The surface that this binder covers on its target, a tetratricopeptide repeat protein from Pseudomonadota, runs from a group of helices rich in polar and charged side chains to a more hydrophobic region of strands and loops near the C-terminus. The binder is an 88-residue minibinder whose first strand lies against the helical region and whose third strand pairs with the target's backbone. All structures and outcomes described here are computed from a structural model, and none has been verified by measurement.

Target sequence: MLWLALLASQAAPSSPCQYDRARLLALDQNAFDQDMTGGWRKLEEDGCEAEAADLVRDWRVAHNARDSILFWHEGQLRADLGQTEKAIALFRQSYKSVKQDHGMGWNFYVDGTIAFLRRDHAAFDAAKTKLAALPRPANFTFEGPDGKPVPVKWPLNMNVLEGLSRCWDKSYKIAYACATPLMRIKAPDPK

Starting binder sequence: MSIVLLKNKNYPDEKSVEAYMEGEDAGEKLFSFKRLFELRKLLGEADPNFEADVFLKFEGESFVLRVTIPKASKKLVKTVKDFFESLK

Predicted structure:
């Protein structure tokens, strides 16, 4: 008993990675996963990626949650940490049925991401080719300021795979940041 | 729609704001982004020298619109956040 009291009295200055676990696990999914002021994202913002990954896992388990996006986000945290086999296992759990994918190429994008982590050029190129072959949906446009369509690159997530290819020799964390933007915007010329 | 702020530990001046948009009505949600060019005006009013990158992703069943500001300020980040809030 004295050991527990001594450990408590000797606690170092608060770690930036301390959090109220009971409160965070009690959040609903939207507040937990997608609210910028709550959930696991605060831990990531503070540099606590390992704690964030473990919290996403614990939240999924506590709620018996099976949503693809939770597996995907935990997988990305594990990949950023260099926990490659754990990341791959989680990414595989983010696959969707053909019906659920709605022709958006999610499963091909997941295949390409896994192939990158496995350093498998052949599987990566195959995934890119399948993603590139997706037909463009008729209703996939932005409306410009004049009411006319603005070109939007198709398919989605190809820019991420292109970035992974360009930064092939880098970690997932660095290579993911190599993705090509849809557009660059800046202030109009001062005229 | 859910709005997320992201930072980059390797580039401390960089901030990103993401909007997650769910559902089978992806076309109508993309239509709500027709005001993306208004965002350029709002950012220019906040900082006449701003630069930003715009990404569009599909994650799970969500479209994700991300605005990345390489040399962010609190004012620029708030401008993007408020713009996304106005789309709800």
């Amino acid at each position: 008993m004295l050991w527990l009291a001594l450990l408590a009295s000797q606690a170092a200055p608060s770690s930036p990675c301390q959090y109220d676990r009971a409160r965070l696990l009690a959040l609903d999914q939207n507040a937990f996963d997608q609210d910028m002021t709550g959930g696991w994202r605060k831990l990531e913002e503070d540099g606590c990626e390992a704690e964030a990954a473990d919290l996403v896992r614990d939240w999924r388990v506590a709620h018996n949650a099976r949503d693809s996006i939770l597996f995907w986000h935990e997988g990305q945290l594990r990949a950023d940490l260099g926990q490659t086999e754990k990341a791959i296992a989680l990414f595989r759990q983010s696959y969707k049925s053909v019906k659920q994918d709605h022709g958006m190429g999610w499963n091909f994008y997941v295949d390409g991401t896994i192939a990158f982590l496995r350093r498998d050029h052949a599987a990566f190129d195959a995934a890119k080719t399948k993603l590139a072959a997706l037909p463009r949906p008729a209703n996939f446009t932005f409306e410009g300021p004049d009411g006319k369509p603005v070109p939007v690159k198709w398919p989605l997530n190809m820019n991420v795979l292109e970035g992974l290819s360009r930064c092939w020799d880098k970690s997932y964390k660095i290579a993911y940041a190599c993705a090509t933007p849809l557009m660059r915007i800046k202030a109009p010329d001062p005229k | 729609m859910s709005i997320v702020l992201l930072k980059n530990k390797n580039y401390p001046d960089e901030k990103s704001v993401e909007a997650y948009m769910e559902g089978e009505d992806a076309g109508e949600k993309l239509f709500s982004f027709k005001r993306l060019f208004e965002l350029r005006k709002l950012l220019g009013e906040a900082d006449p020298n701003f630069e930003a990158d715009v990404f569009l992703k599909f994650e799970g069943e969500s479209f994700v619109l991300r605005v990345t500001i390489p040399k962010a300020s609190k004012k620029l980040v708030k401008t993007v956040k408020d713009f996304f809030e106005s789309l709800k």

Each variant is built on and compared with the baseline, the best design up to that point, which is initially the starting binder.

## Variant 1: Leu36 and Phe37

With Leu36 to Ile and Phe37 to Met, both in the binder's second helix, predicted binding holds about level. Ile36 rests against target Met183, which the leucine only grazes. Met37, however, gives up the phenylalanine's contact with target Pro145 and makes only glancing ones with Met183 and Ile185. The gain and the loss may offset each other, and the baseline is unchanged.

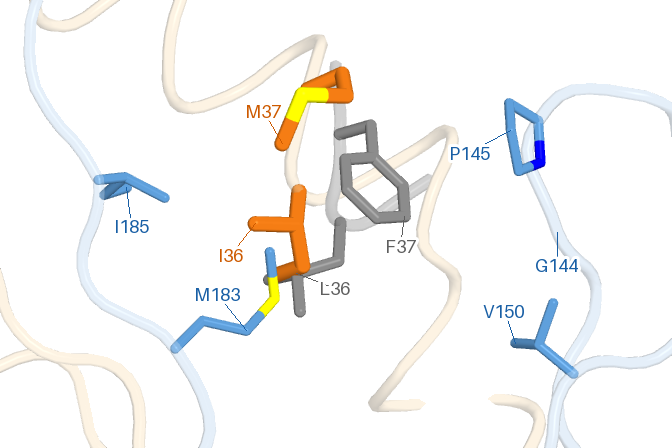
Leu36 to Ile and Phe37 to Met near target Pro145, Met183 and Ile185, with old side chains in gray, new ones in orange and target residues in blue. Dashes in these pictures mark polar contacts in a single prediction; some don't hold up in repeat predictions, and the text doesn't count them.

## Variant 2: Lys34 and Leu43

Introducing Lys34 to Gln and Leu43 to Lys into the same helix sharply lowers predicted affinity. In the baseline, Lys34 lies against target Glu143 and Leu43 brushes target Ile185. The variant cannot be placed reliably, so its contacts are unknown. A charge at the hydrophobic position 43 may disturb the helix's packing, although either mutation could be responsible.

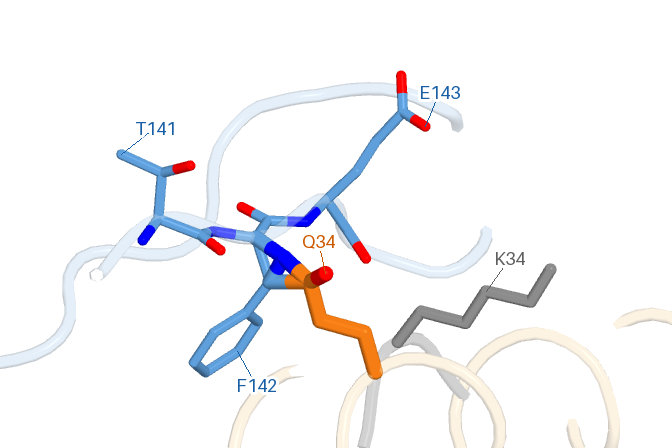
Lys34 to Gln beside target Thr141, Phe142 and Glu143.

## Variant 3: Val4 and Phe37

The complex bearing Val4 to Gln and Phe37 to Leu is predicted to be much looser than the baseline. Val4, in the binder's first strand, ordinarily sits against target Arg41, and Phe37 against target Pro145. No dependable arrangement emerges for the variant. A longer, polar side chain at position 4 and the loss of a ring at position 37 could each cost nonpolar contact.

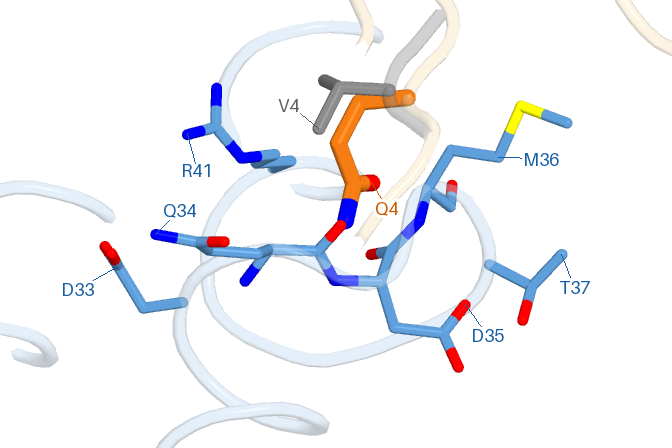
Val4 to Gln, with the variant overlaid on the baseline's pose, near target Gln34, Met36 and Arg41.

## Variant 4: Ser2 and Val4

Together, Ser2 to Ala and Val4 to Glu greatly weaken modelled binding, leaving the binder's placement uncertain. Alanine lacks the hydroxyl with which Ser2 can hydrogen-bond to target Asn30. Glutamate might seem a natural partner for target Arg41, but the valine it replaces may suit that site through compact packing, for which an opposite charge is no substitute.

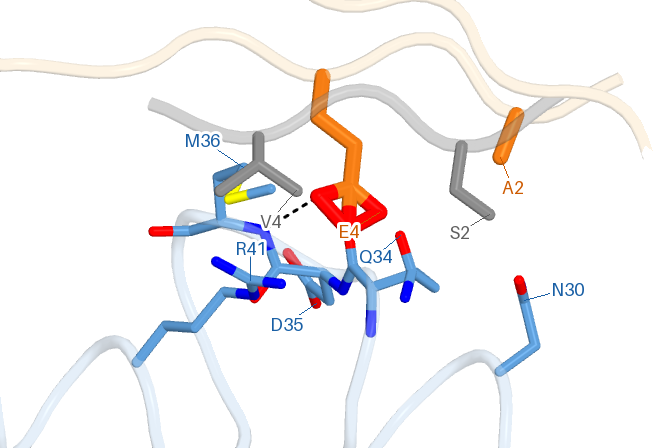
Ser2 to Ala and Val4 to Glu near target Asn30, Gln34 and Arg41.

## Variant 5: Val4 and Lys7

Put simply, Val4 to Glu with Lys7 to His is expected to make the binder stick far less tightly. Histidine shortens and largely neutralizes a side chain that lies against target Glu45. There is again no trustworthy structure to inspect, but the recurrence of a polar residue at binder position 4 suggests that the valine matters.

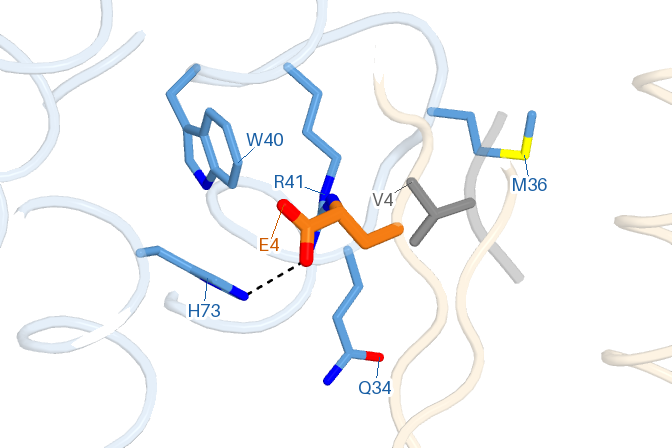
Val4 to Glu among target Gln34, Met36, Trp40 and Arg41.

## Variant 6: Phe50 and Ala52

If Phe50 to Ile and Ala52 to Asp are applied, binding is predicted to fall steeply. Phe50, in a binder loop, covers target Ile185, Lys186 and Ala187, while Ala52 in the third strand touches Ile185 and hydrogen-bonds to its backbone. The variant has no well-defined position on the target. Removing the ring and setting a carboxylate beside an isoleucine plausibly disrupts this end of the strand pairing. The starting binder remains the baseline.

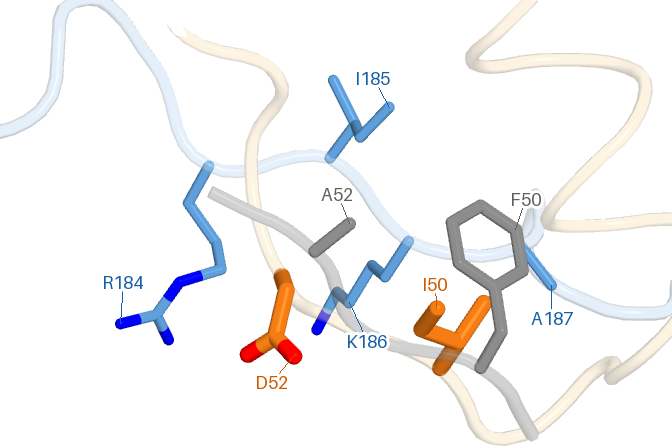
Phe50 to Ile and Ala52 to Asp, with the variant overlaid on the baseline's pose, along target Arg184 through Ala187.

## Variant 7: Ser32 and Glu61

With the loop mutations Ser32 to Asp and Glu61 to Asp, predicted binding improves. Glu61 only skims target Lys96 and Gln100, whereas Asp61 forms a salt bridge with Lys96, perhaps because the shorter side chain positions its charge better. Neither residue at binder position 32 makes a consistent contact, so the bridge is the likelier explanation, though it is not tested alone. This variant becomes the baseline.

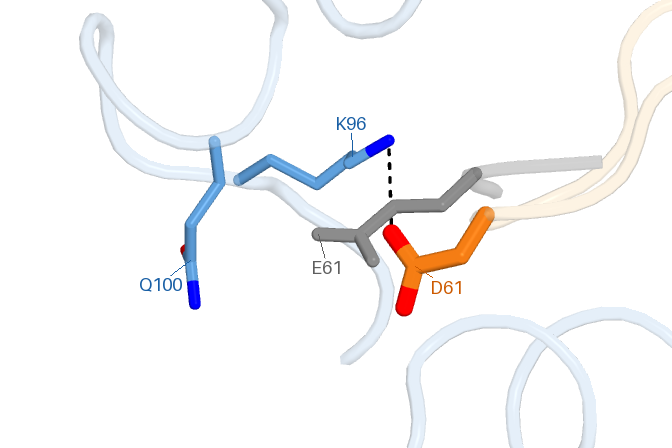
Glu61 to Asp beside target Lys96 and Gln100.

## Variant 8: Tyr20 and Glu59

Introducing Tyr20 to Lys and Glu59 to Asp greatly lowers computed affinity. In the baseline, Tyr20 in the second strand leans on target Gln34 and Ile69, and Glu59 in the third hydrogen-bonds to target His73 and Tyr176. Aspartate may be too short to keep those bonds, and lysine may be unwelcome near target Arg41. Both ideas are tentative, because the variant's binding geometry is unresolved.

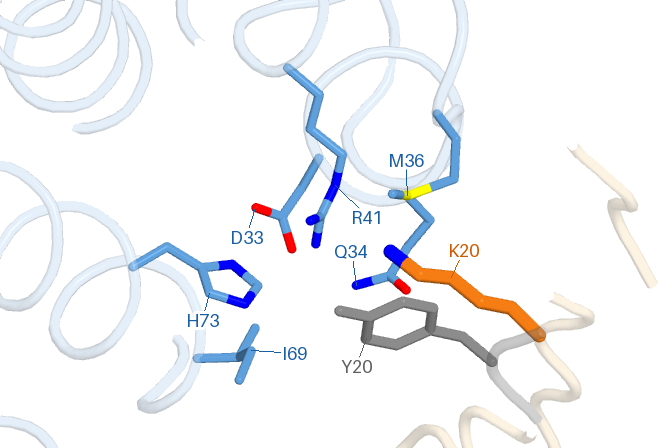
Tyr20 to Lys near target Gln34, Arg41, Ile69 and His73.

## Variant 9: Lys57 and Phe58

The complex bearing Lys57 to Phe and Phe58 to Gln, in the third strand, is predicted to be tighter than the baseline. Gln58 keeps the contacts with target Trp106 and Leu156 and the backbone hydrogen bond to Asn157. It also exchanges packing against target Met104 for a hydrogen bond to that residue's backbone, which a phenyl ring cannot offer. Phe57, like the lysine, is only in marginal contact. The new bond may explain the gain, and both mutations are carried forward.

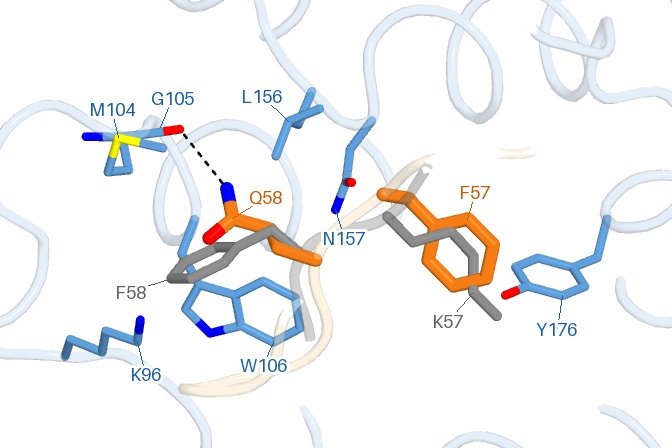
Lys57 to Phe and Phe58 to Gln among target Met104, Trp106, Leu156, Asn157 and Tyr176.

## Variant 10: Leu5 and Phe31

Leu5 to Ser with Phe31 to Tyr has essentially no effect on predicted binding. Tyr31 preserves the binder loop's aromatic contact with target Phe142. Ser5 meets target Met36 more fully than the leucine does, but its neighbours Ser2 and Val4 lose their contacts with the target. The first strand seems to trade one interaction for others, and neither mutation is kept.

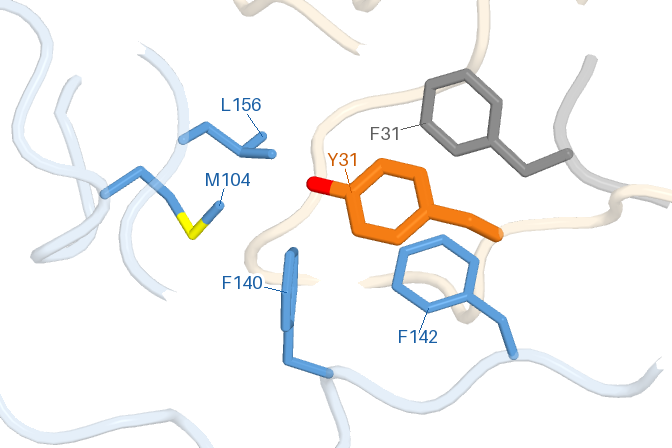
Phe31 to Tyr, with the baseline binder overlaid on the new pose, near target Phe140, Phe142 and Leu156.

## Variant 11: Tyr20 and Asp32

Put simply, Tyr20 to Ser with Asp32 to Ser is predicted to make the binder stick more tightly. Ser20 replaces the tyrosine's packing against target Gln34 and Ile69 with a hydrogen bond to Gln34. Ser32, a return to the starting residue, settles against target Glu143, and binder Phe33 and Lys34 both gain backbone hydrogen bonds with that glutamate. Removing a negative charge may let the two backbones approach. The baseline now includes both serines.

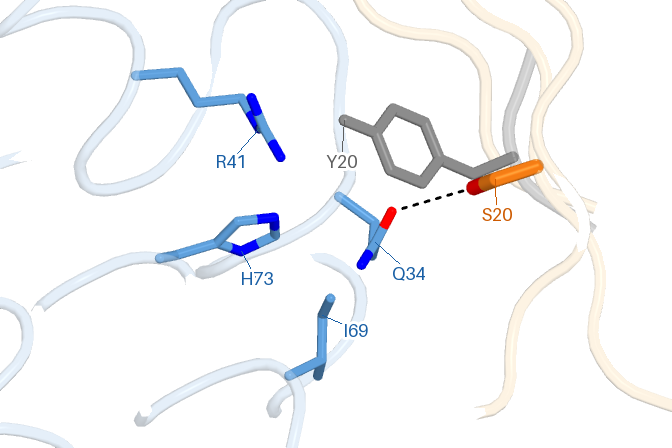
Tyr20 to Ser near target Gln34, Arg41, Ile69 and His73.

## Variant 12: Glu59 and Lys81

If Glu59 to Phe and Lys81 to Ile are applied, modelled binding drops a long way. Glu59 lies against target Ile69 and Trp72 and hydrogen-bonds to His73. The phenylalanine reaches target Ile69 and Trp106 but cannot make that bond, and the adjacent binder Gln58 loses its bond to target Met104. Position 81, in the third helix, hardly meets the target in either form, which points to the lost polar contacts as the cause.

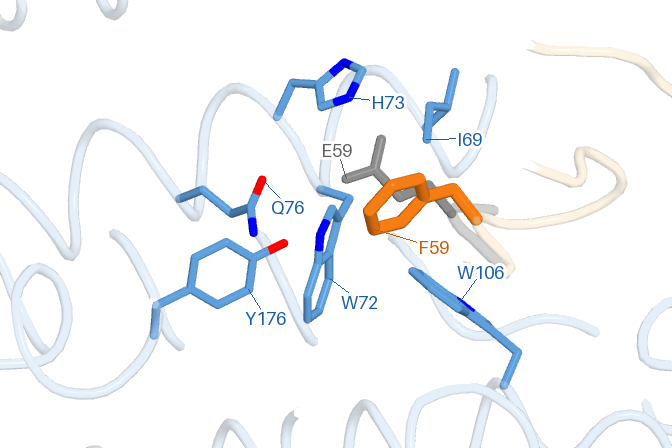
Glu59 to Phe among target Ile69, Trp72, His73 and Trp106.

## Variant 13: Leu6 and Arg40

With Leu6 to Val and Arg40 to Gln, predicted binding worsens. Gln40, in the second helix, retains contact with target Ile185 and Pro188 and hydrogen-bonds to the backbone of Lys186, so its contacts do not readily explain the decline. Val6 loses a faint contact with target Arg41, while binder Ser2 and Lys7 release target Asn30 and Glu45. A less secure first strand may be responsible.

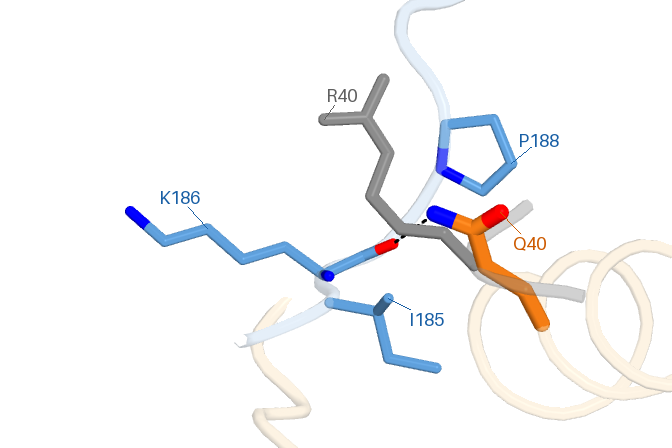
Arg40 to Gln beside target Ile185, Lys186 and Pro188.

## Variant 14: Ile3 and Lys9

Introducing Ile3 to Arg and Lys9 to Leu severely lowers expected affinity. Lys9, in the loop after the first strand, forms a salt bridge with target Glu49, whereas leucine finds no lasting partner. Position 3 stays at the fringe of the interface, but binder Ser2 loses its hydrogen bond and Lys7 its salt bridge. These losses apparently outweigh any relief of repulsion between Lys9 and target Lys173.

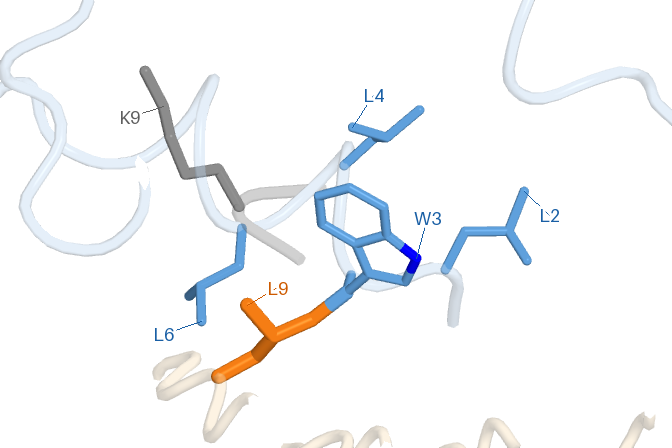
Lys9 to Leu, with the baseline binder overlaid on the new pose, shown with target Leu2, Trp3, Leu4 and Leu6.

## Variant 15: Ile3 and Val4

The complex bearing Ile3 to Phe and Val4 to Lys is computed to be far looser than the baseline. Phe3 makes only a passing contact with target Gln34. Lys4 lies along target Met36 and Arg41, bringing two positive charges together, and their repulsion probably contributes. Farther away, binder Gln58 loses its hydrogen bond to target Met104.

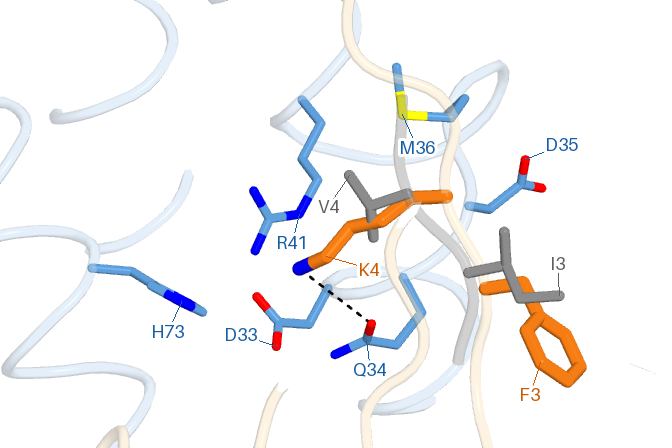
Ile3 to Phe and Val4 to Lys near target Gln34, Met36 and Arg41.

## Variant 16: Ile3 and Gly60

Ile3 to Phe with Gly60 to Ser weakens predicted binding. Ser60 keeps the binder loop's backbone bond to target Lys96, adds a hydrogen bond to Ser68 and touches Ile69 and Trp106. Phe3 remains peripheral, however, and binder Ser2 and Lys7 lose contacts. A disturbed first strand may cost more than the serine adds, although replacing a flexible glycine could also strain the loop. The baseline stands.

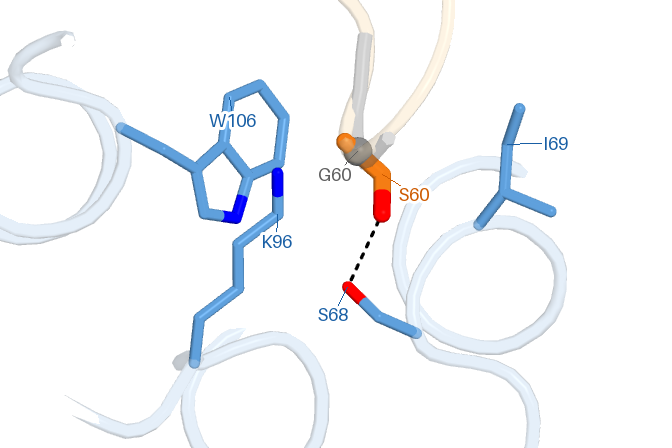
Gly60 to Ser among target Ser68, Ile69, Lys96 and Trp106.

## What the target favors

The best design is variant 11, which is predicted to bind far better than the starting binder. It carries Tyr20 to Ser, Lys57 to Phe, Phe58 to Gln and Glu61 to Asp.

Final binder sequence: MSIVLLKNKNYPDEKSVEASMEGEDAGEKLFSFKRLFELRKLLGEADPNFEADVFLFQEGDSFVLRVTIPKASKKLVKTVKDFFESLK

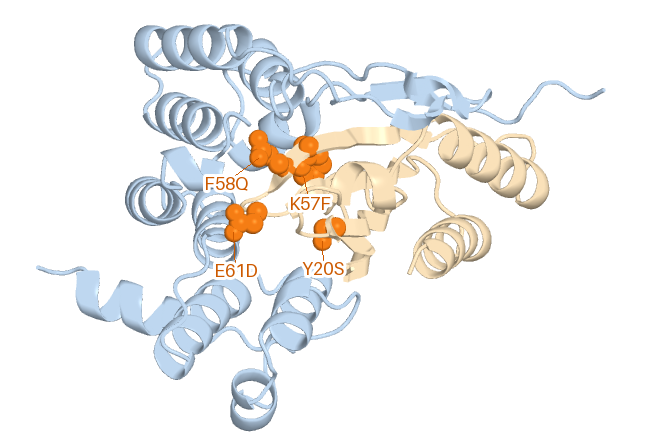
The whole final complex, with the target in pale blue, the binder in pale orange and the side chains that differ from the start as orange spheres.

The predictions favor a binder that pairs its backbone with the target in two places: Ala52 and Val54 with the strand from target Leu182 to Ile185, and Phe33 and Lys34 with target Glu143. Hydrophobic binder side chains at positions 31, 33, 36, 37 and 50 surround these bonds, and some conservative exchanges appear tolerated. Variants that place a charge at position 43 or 52, near target Ile185, fare poorly.

Elsewhere, the favored binder side chains are polar and matched in length to their partners on the target: serine at 20 for Gln34, glutamine at 58 for the Met104 backbone, glutamate at 59 for His73 and aspartate at 61 for Lys96. Near the binder's N-terminus, the predictions favor Ser2, a compact nonpolar Val4, and lysines at 7 and 9 facing target Glu45 and Glu49. They disfavor larger residues at position 3, polar or charged ones at 4, and shorter or aromatic ones at 59. Because every variant changes two residues, each of these preferences remains an inference.